Mutating a minibinder against a bacterial DUF5615 domain-containing protein

The target was a bacterial DUF5615 domain-containing protein.

Target sequence: MKFLLDMGVGQSTAAFLRDRGHDAVHLRERGLQRLPDEEIIEEAQKEGRIILTHDLDFGRLIALSRKRLPSVITLRLDNMQATNVNHYVIEVLAQFSSALEAGALVSVNERAIRVRHLPIE

Starting binder: QPPLSEVEREFAGQLIRLAVFAADHGELTDGEPRELVEYMRGRSERARRVADLFEEAVDSLYEEEELSDEEAHARYEELIRRMRELLR

Modelled complex:
């Protein structure tokens, strides 16, 4: 699967996903860290990338836009260390890869994974 | 009650989508919809009711209540359902 990781998620998580056969890039690796969120969303959409973020703003913008894509995984973990993040990311992909390909907002915390199909009507 | 105007319907839709997002994520950052809420409250009675329901939904996220997670989620879904009914 293809991913775009924002500044709130470690570059080591992008490497972890690449080691598992995914096409993962980090904003810092693309020099996109200074772009407005809306332009980052457009870049992810053009490349067919799922946004992986700690920031509520990407999912909120997608919800308001009525877009079907890109999908957004929003990490709402108390522990954002890479080993913990990687554990939850693998769990989300194991359970919800089809939803993520079709268009979804996924919210993850230590108690639950919530999935909302896009667009939100 | 008269139907929502075209602008009121568009803004109500935005408030509903924000409420859905907040329900799924457990929070909504900053007061970005404040202008929408104030606009809707100054309009028709139906528009005011949508704004009031939205604020009730947002307030419930930040209040310490003795509801189970399941009960809180059900309450949130009911508020969203009521907002959607006002769009008809």
């Amino acid at each position: 699967m293809k991913f775009l990781l924002d500044m709130g998620v470690g570059q080591s998580t992008a490497a972890f996903l690449r080691d598992r056969g995914h096409d993962a890039v980090h904003l810092r690796e693309r020099g996109l860290q200074r772009l407005p969120d809306e332009e980052i969303i457009e870049e992810a959409q053009k490349e067919g990338r799922i946004i992986l973020t700690h920031d509520l703003d990407f999912g909120r913008l997608i919800a308001l836009s009525r877009k079907r894509l890109p999908s957004v995984i929003t990490l709402r973990l108390d522990n954002m260390q890479a080993t913990n993040v990687n554990h939850y990311v693998i769990e989300v992909l194991a359970q919800f890869s089809s939803a993520l390909e079709a268009g979804a907002l996924v919210s993850v915390n230590e108690r639950a994974i919530r999935v909302r199909h896009l667009p939100i009507e | 009650q008269p139907p929502l105007s075209e602008v009121e319907r568009e803004f109500a839709g935005q408030l509903i989508r924000l409420a859905v997002f907040a329900a799924d994520h457990g929070e909504l950052t900053d007061g970005e919809p404040r202008e929408l809420v104030e606009y809707m409250r100054g309009r028709s009675e139906r528009a005011r009711r949508v704004a009031d329901l939205f604020e009730e939904a947002v307030d419930s996220l930040y209040e310490e209540e003795e509801l189970s997670d399941e009960e809180a989620h059900a309450r949130y879904e009911e508020l969203i359902r009521r907002m959607r009914e006002l769009l008809r």

All structures and outcomes here were computed rather than measured, so every statement about binding is a prediction.

1. The first mutation to the binder was Q14A, in helix 1, where the glutamine had rested against target L64. Predicted binding was about unchanged, and the starting design remained the baseline. The alanine only grazed L64, which suggested that the glutamine's contact had been worth little.

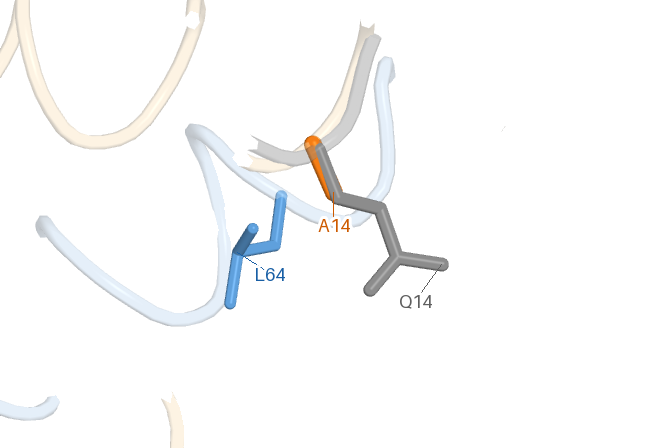
Binder Q14A beside target L64, with the old side chain in gray, the new one in orange and the target in blue. Dashes in these pictures mark polar contacts in a single prediction; only those that persist from model to model count as bonds in the text.

2. E32D shortened an acidic side chain in helix 2 that had formed a salt bridge with target R60. The prediction showed neither gain nor loss, so the baseline stayed. Aspartate kept the charge but made no lasting contact with the target. It was probably too short to reach R60, and that bridge appeared dispensable.

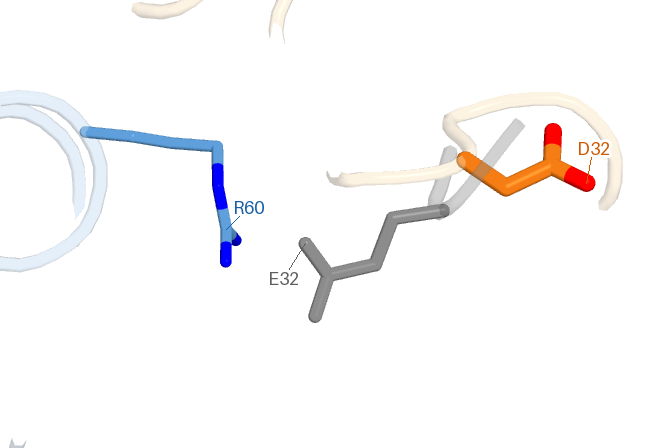
Binder E32D with target R60.

3. H25T replaced a helix 1 histidine that had lain against target L56, T74 and S107. This brought a predicted gain and became the baseline. Threonine touched only L56, but its neighbors adjusted: binder F21 traded target A63 for L105, while binder D24 met target R114 and gave up a backbone hydrogen bond to target S107. Removing the ring may have let the helix settle more comfortably, even though position 25 itself touched less.

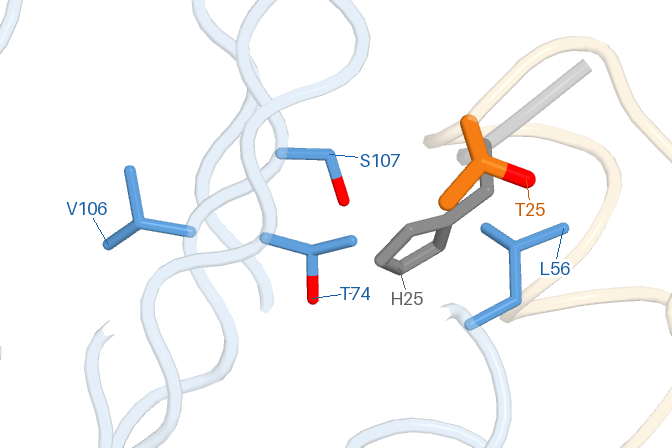
Binder H25T among target L56, T74, V106 and S107.

4. Q14A+V20A+A57F came next. In helix 1, Q14 had contacted target L64 and V20 had leaned on target R116 and I120, while A57 in helix 3 had no regular target partner. The result was a predicted gain, and all three mutations entered the baseline. Binder A20 kept the valine's partners and added a backbone hydrogen bond to target R116. Binder R17 gained a hydrogen bond to the backbone of target I120, although binder H73 lost one to target R114. With A14 only brushing target L64 and F57 still making no regular contact, a closer approach at position 20 was a plausible explanation, but no design isolated it.

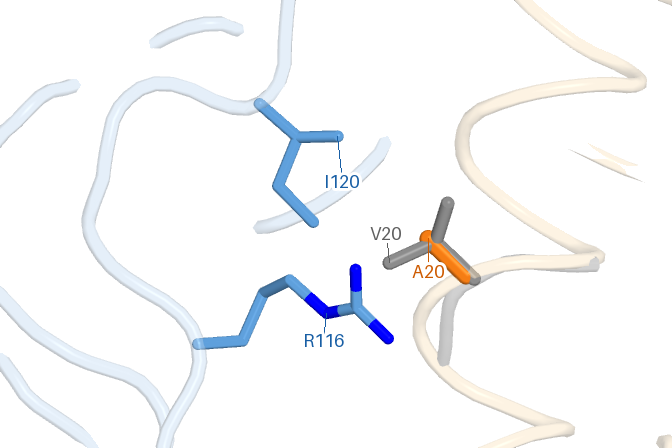
Binder V20A next to target R116 and I120.

5. A23V+E27S+R84L altered three parts of the binder. A23 in helix 1 had skimmed target R116, loop residue E27 had touched target L56 and formed a salt bridge with target R76, and R84 in helix 4 had hydrogen-bonded to the backbone of target E121. A large predicted loss followed, and the set was dropped. V23 and L84 had no consistent contacts, and S27 hardly reached L56 or R76. The backbone hydrogen bond from binder A20 to target R116 also went, as did the bridge from binder E70 to target R114. Lost polar contacts or extra bulk at position 23 could have been responsible, but their shares could not be separated.

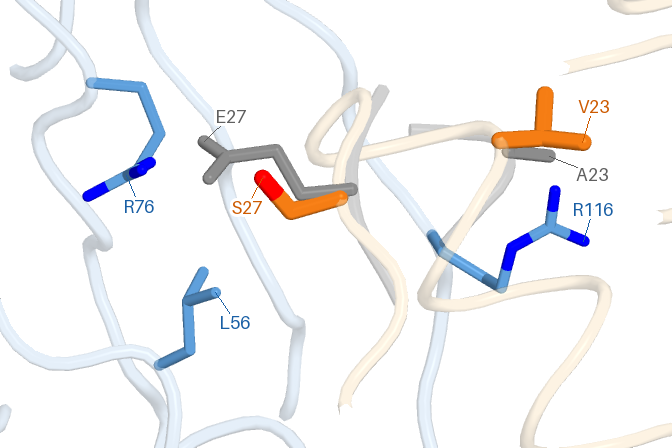
Binder E27S and A23V with target L56, R76 and R116.

6. D24E lengthened a helix 1 aspartate that had sat against target R114 and R116, forming a salt bridge with the latter. It produced a predicted loss, so aspartate stayed. Glutamate had the same partners and the same bridge, so the contacts did not explain the result. Possibly the longer, more flexible side chain was harder to hold in place.

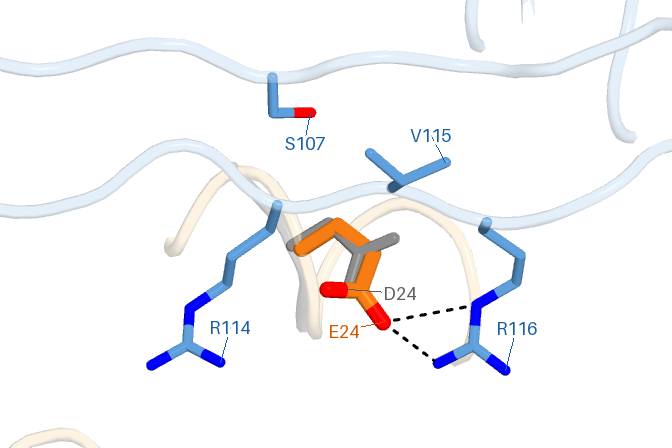
Binder D24E near target S107, R114, V115 and R116.

7. T29S removed a methyl group from a loop threonine that had contacted target L56 and R60. Predicted binding held level, and the baseline was retained. Serine stayed on L56, left R60 and hydrogen-bonded to target D57. The new polar contact may have roughly offset the reduced packing.

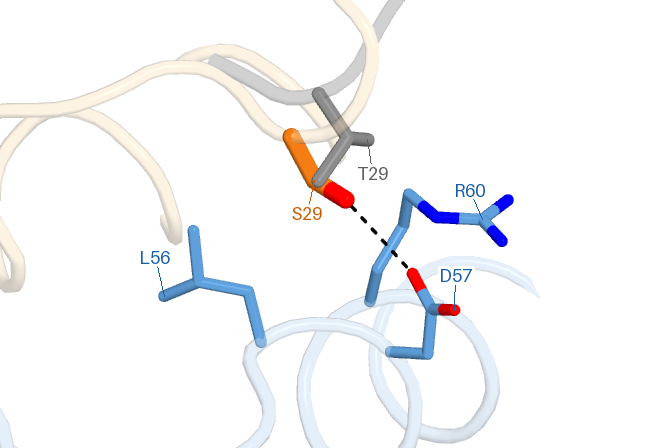
Binder T29S with target L56, D57 and R60.

8. A14H+L18V+F21L changed one face of helix 1. A14 had been in faint contact with target L64, L18 had covered target R60 and L64, and F21 had nestled among target L56, G59, R60 and L105. The predicted loss was large, and none of the mutations was kept. The binder could no longer be placed reliably on the target, leaving no new contacts to interpret. Shrinking two neighboring hydrophobic side chains may have undermined the central packing, though the histidine could also have contributed.

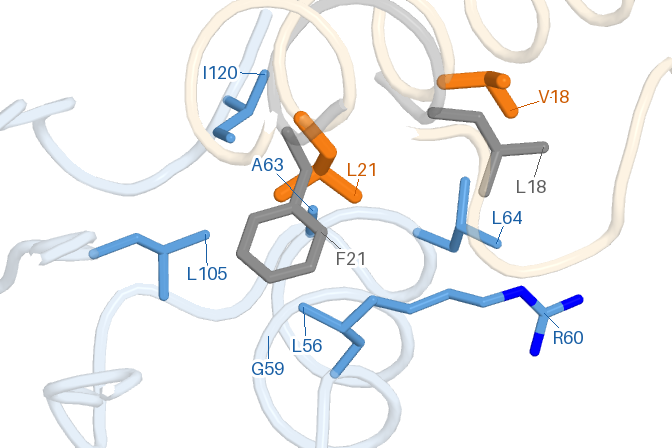
Binder F21L and L18V with target residues including L56, R60, L64 and L105.

9. P33Y put tyrosine in place of a helix 2 proline that had no persistent contact with the target. It made no appreciable difference to predicted binding and was not carried forward. Tyrosine found no partner either, so the added aromatic surface was presumably in no position to help.

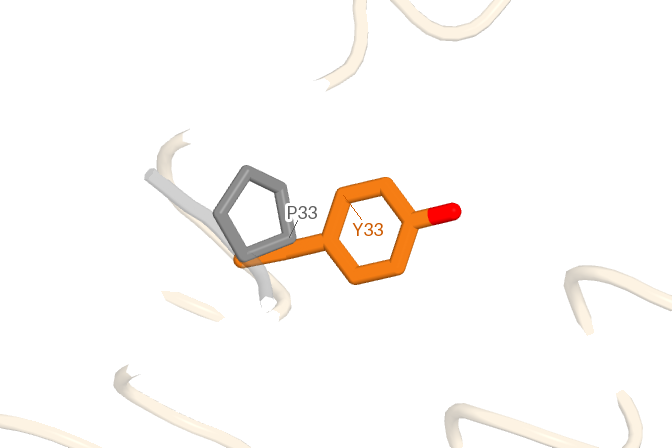
Binder P33Y, with no target residue close enough to be drawn.

10. F21H exchanged the helix 1 phenyl ring lying against target L56, G59, R60 and L105 for a smaller, polar imidazole. This caused a large predicted loss, and phenylalanine remained. Histidine kept the first three partners and hydrogen-bonded to the backbone of R60, but it no longer reached L105. Binder R17 also lost its hydrogen bond to the backbone of target I120. The leucine-lined site seemed to need a large nonpolar group, and a new hydrogen bond probably could not repay the cost of taking a polar ring out of water.

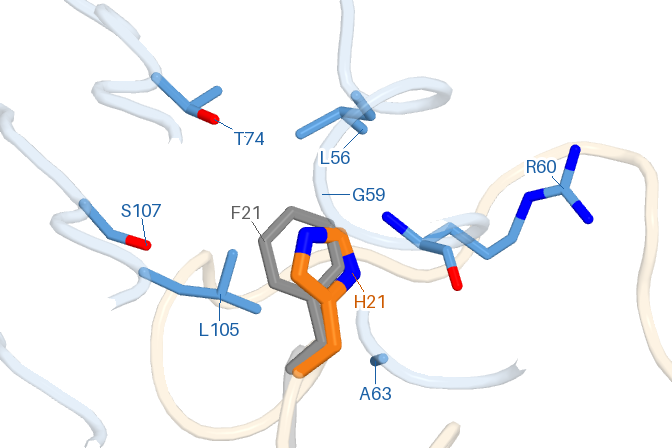
Binder F21H amid target residues including L56, G59, R60 and L105.

11. D24H replaced the aspartate that had touched target R114 and paired its charge with target R116. The design suffered a large predicted loss and was set aside. Histidine contacted target L105, V106, S107, R114 and V115, with hydrogen bonds to S107, but the R116 bridge was gone. Binder R17 lost its hydrogen bond to target I120, and binder A20 lost both its hydrogen bond to R116 and its contact with I120. Together with D24E, this suggested that the position needed a short acid, and that new contacts were a poor trade for the fit around R116 and I120.

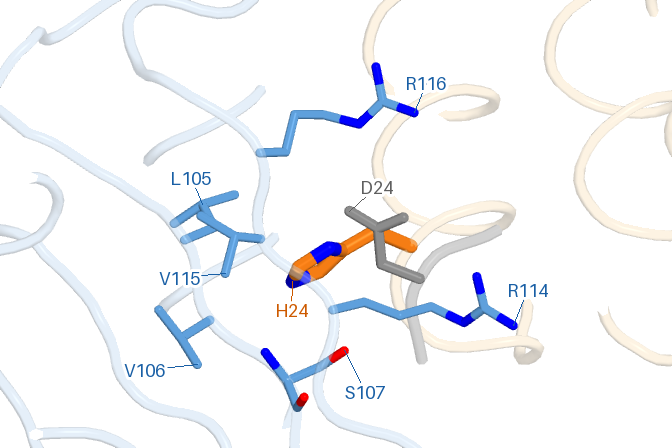
Binder D24H with target L105, V106, S107, R114, V115 and R116.

12. E70Q neutralized a helix 4 glutamate that had formed a salt bridge with target R114. The prediction was essentially flat, leaving the baseline as it was. Glutamine held no stable contact with the target, so the bridge apparently added little, as is common for charge pairs that compete with water.

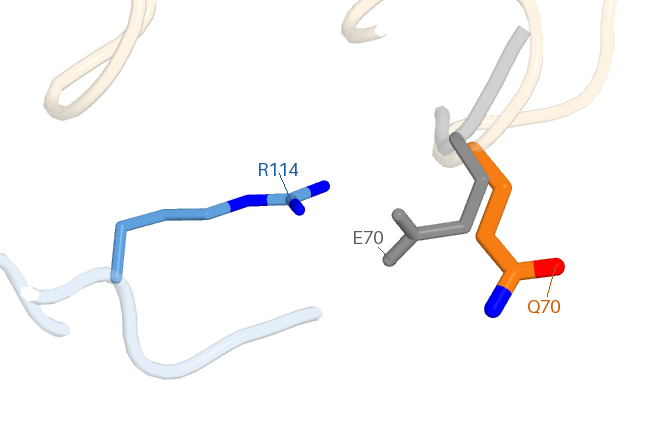
Binder E70Q and target R114.

13. I16Q introduced a polar side chain at a helix 1 position where isoleucine had only just reached target E121. The outcome was a large predicted loss, and isoleucine was retained. Glutamine had no regular target partner, but other contacts shifted. Binder R17 hydrogen-bonded to the backbones of target A63 and L64 instead of I120, binder F21 picked up target T74, and binder A20 lost its hydrogen bond to target R116 and its contact with I120. The isoleucine may have mattered indirectly, by supporting the binder's fold or the placement of helix 1.

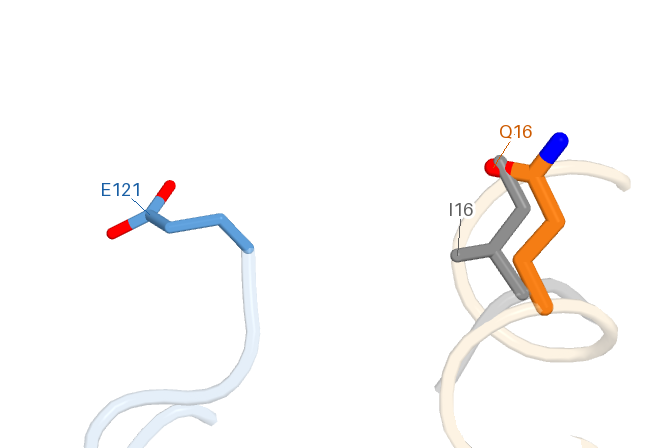
Binder I16Q near target E121.

14. E70D shortened the helix 4 glutamate that had paired with target R114. Neither a gain nor a loss was predicted, and the baseline stood. Aspartate preserved the salt bridge, and binder D69 formed one with R114 as well. Since removing a bridge with E70Q had been equally neutral, charge pairing at this spot seemed to carry little weight.

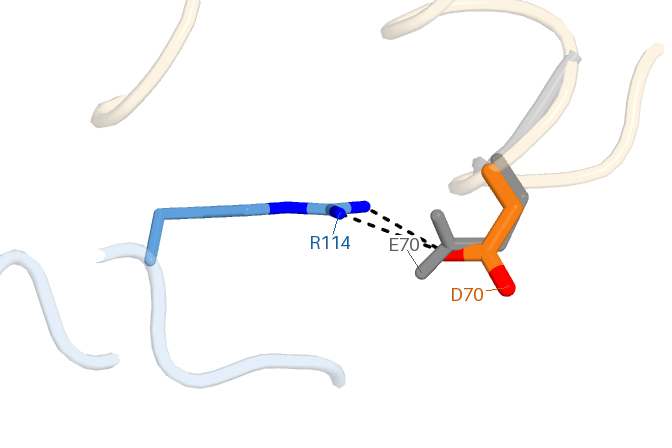
Binder E70D beside target R114.

15. T29Q placed a longer polar side chain in the loop, where threonine had rested on target L56 and R60. Predicted binding was comparable to the baseline, so threonine stayed. Like serine before it, glutamine kept L56 and exchanged the R60 contact for a hydrogen bond to target D57. The loop appeared to accept polar residues of quite different lengths.

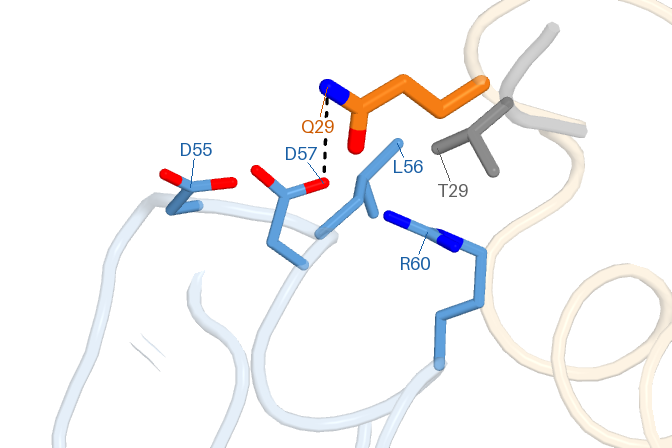
Binder T29Q with target D55, L56, D57 and R60.

16. R17D reversed a charge in helix 1. The arginine had stretched across target A63, L64, R66 and I120 and hydrogen-bonded to the backbone of I120, with its positive charge close to that of R66. A large predicted loss kept this mutation out of the baseline. No trustworthy bound arrangement emerged. Although an acid might have complemented R66, arginine's reach, packing and hydrogen bonding probably mattered much more than the repulsion.

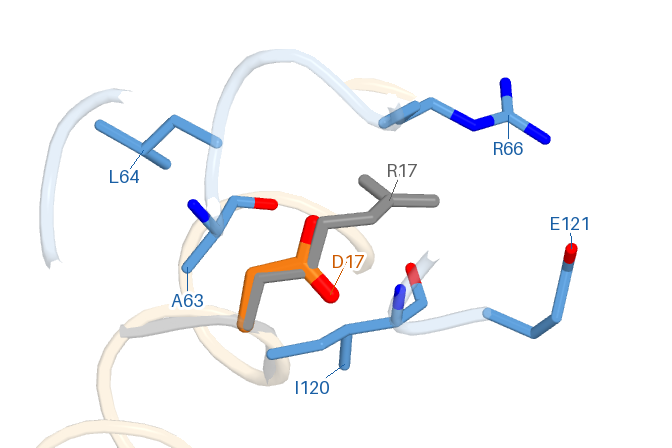
Binder R17D laid onto the earlier design's pose, with target A63, L64, R66, I120 and E121.

17. A23L enlarged a helix 1 alanine that had made only glancing contact with target R116. It gave a large predicted loss, and alanine was kept. Leucine itself still scarcely touched R116, while binder A20 lost its backbone hydrogen bond to that residue and its contact with target I120. The same hydrogen bond had disappeared in the design containing A23V, so bulk at position 23 likely disturbed how the helix sat.

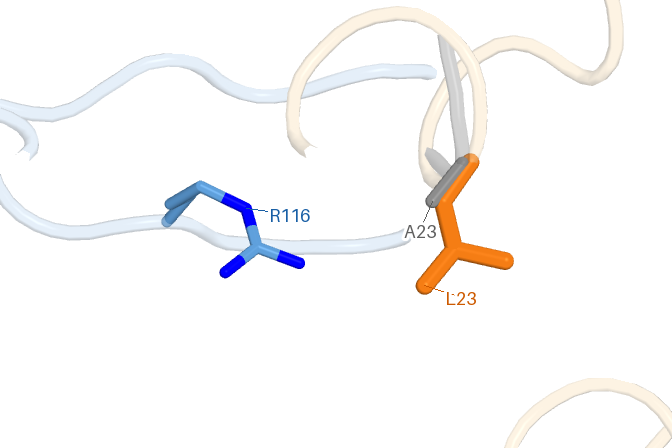
Binder A23L next to target R116.

The best design overall was design 4, which carried Q14A+V20A+H25T+A57F. It showed a large predicted gain over the starting binder, and its interface was modelled with confidence.

Final binder: QPPLSEVEREFAGALIRLAAFAADTGELTDGEPRELVEYMRGRSERARRVADLFEEFVDSLYEEEELSDEEAHARYEELIRRMRELLR

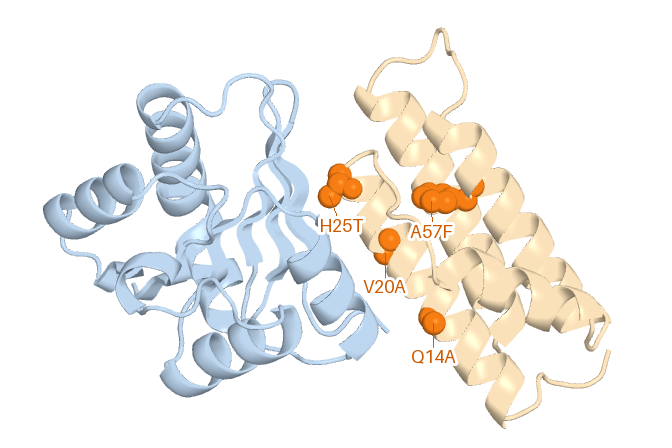
The whole final complex, with the target in pale blue, the binder in pale orange and the side chains that differ from the start as orange spheres.

For this target, the predictions favored a binder built around a closely seated helix 1. Binder position 21 did best with a large nonpolar ring against target L56, G59, R60 and L105. Position 17 favored a long hydrogen-bond donor, arginine, reaching the backbone of target I120, and position 24 favored a short acid, aspartate, paired with target R116. Binder L18 added hydrophobic packing on target R60 and L64, though it was never changed alone.

Around those anchors, the predictions preferred compact residues on the binder: threonine at 25, alanine at 23 and probably alanine at 20, whose contribution was not isolated. They also favored hydrophobic I16 despite its minimal target contact. Binder E27 and R84 looked prudent to keep, although they were only mutated as part of a set. Binder positions 14, 29, 32, 33 and 70 tolerated the single mutations tried, with no predicted benefit.

The changes to avoid, on these predictions, were a smaller polar ring at binder position 21, a short acid at 17, a longer or bulkier side chain at 24, added bulk at 23 and a polar residue at 16. Several of the large predicted losses coincided with helix 1 losing hydrogen bonds to target R116 or I120, and new contacts elsewhere did not make up for them.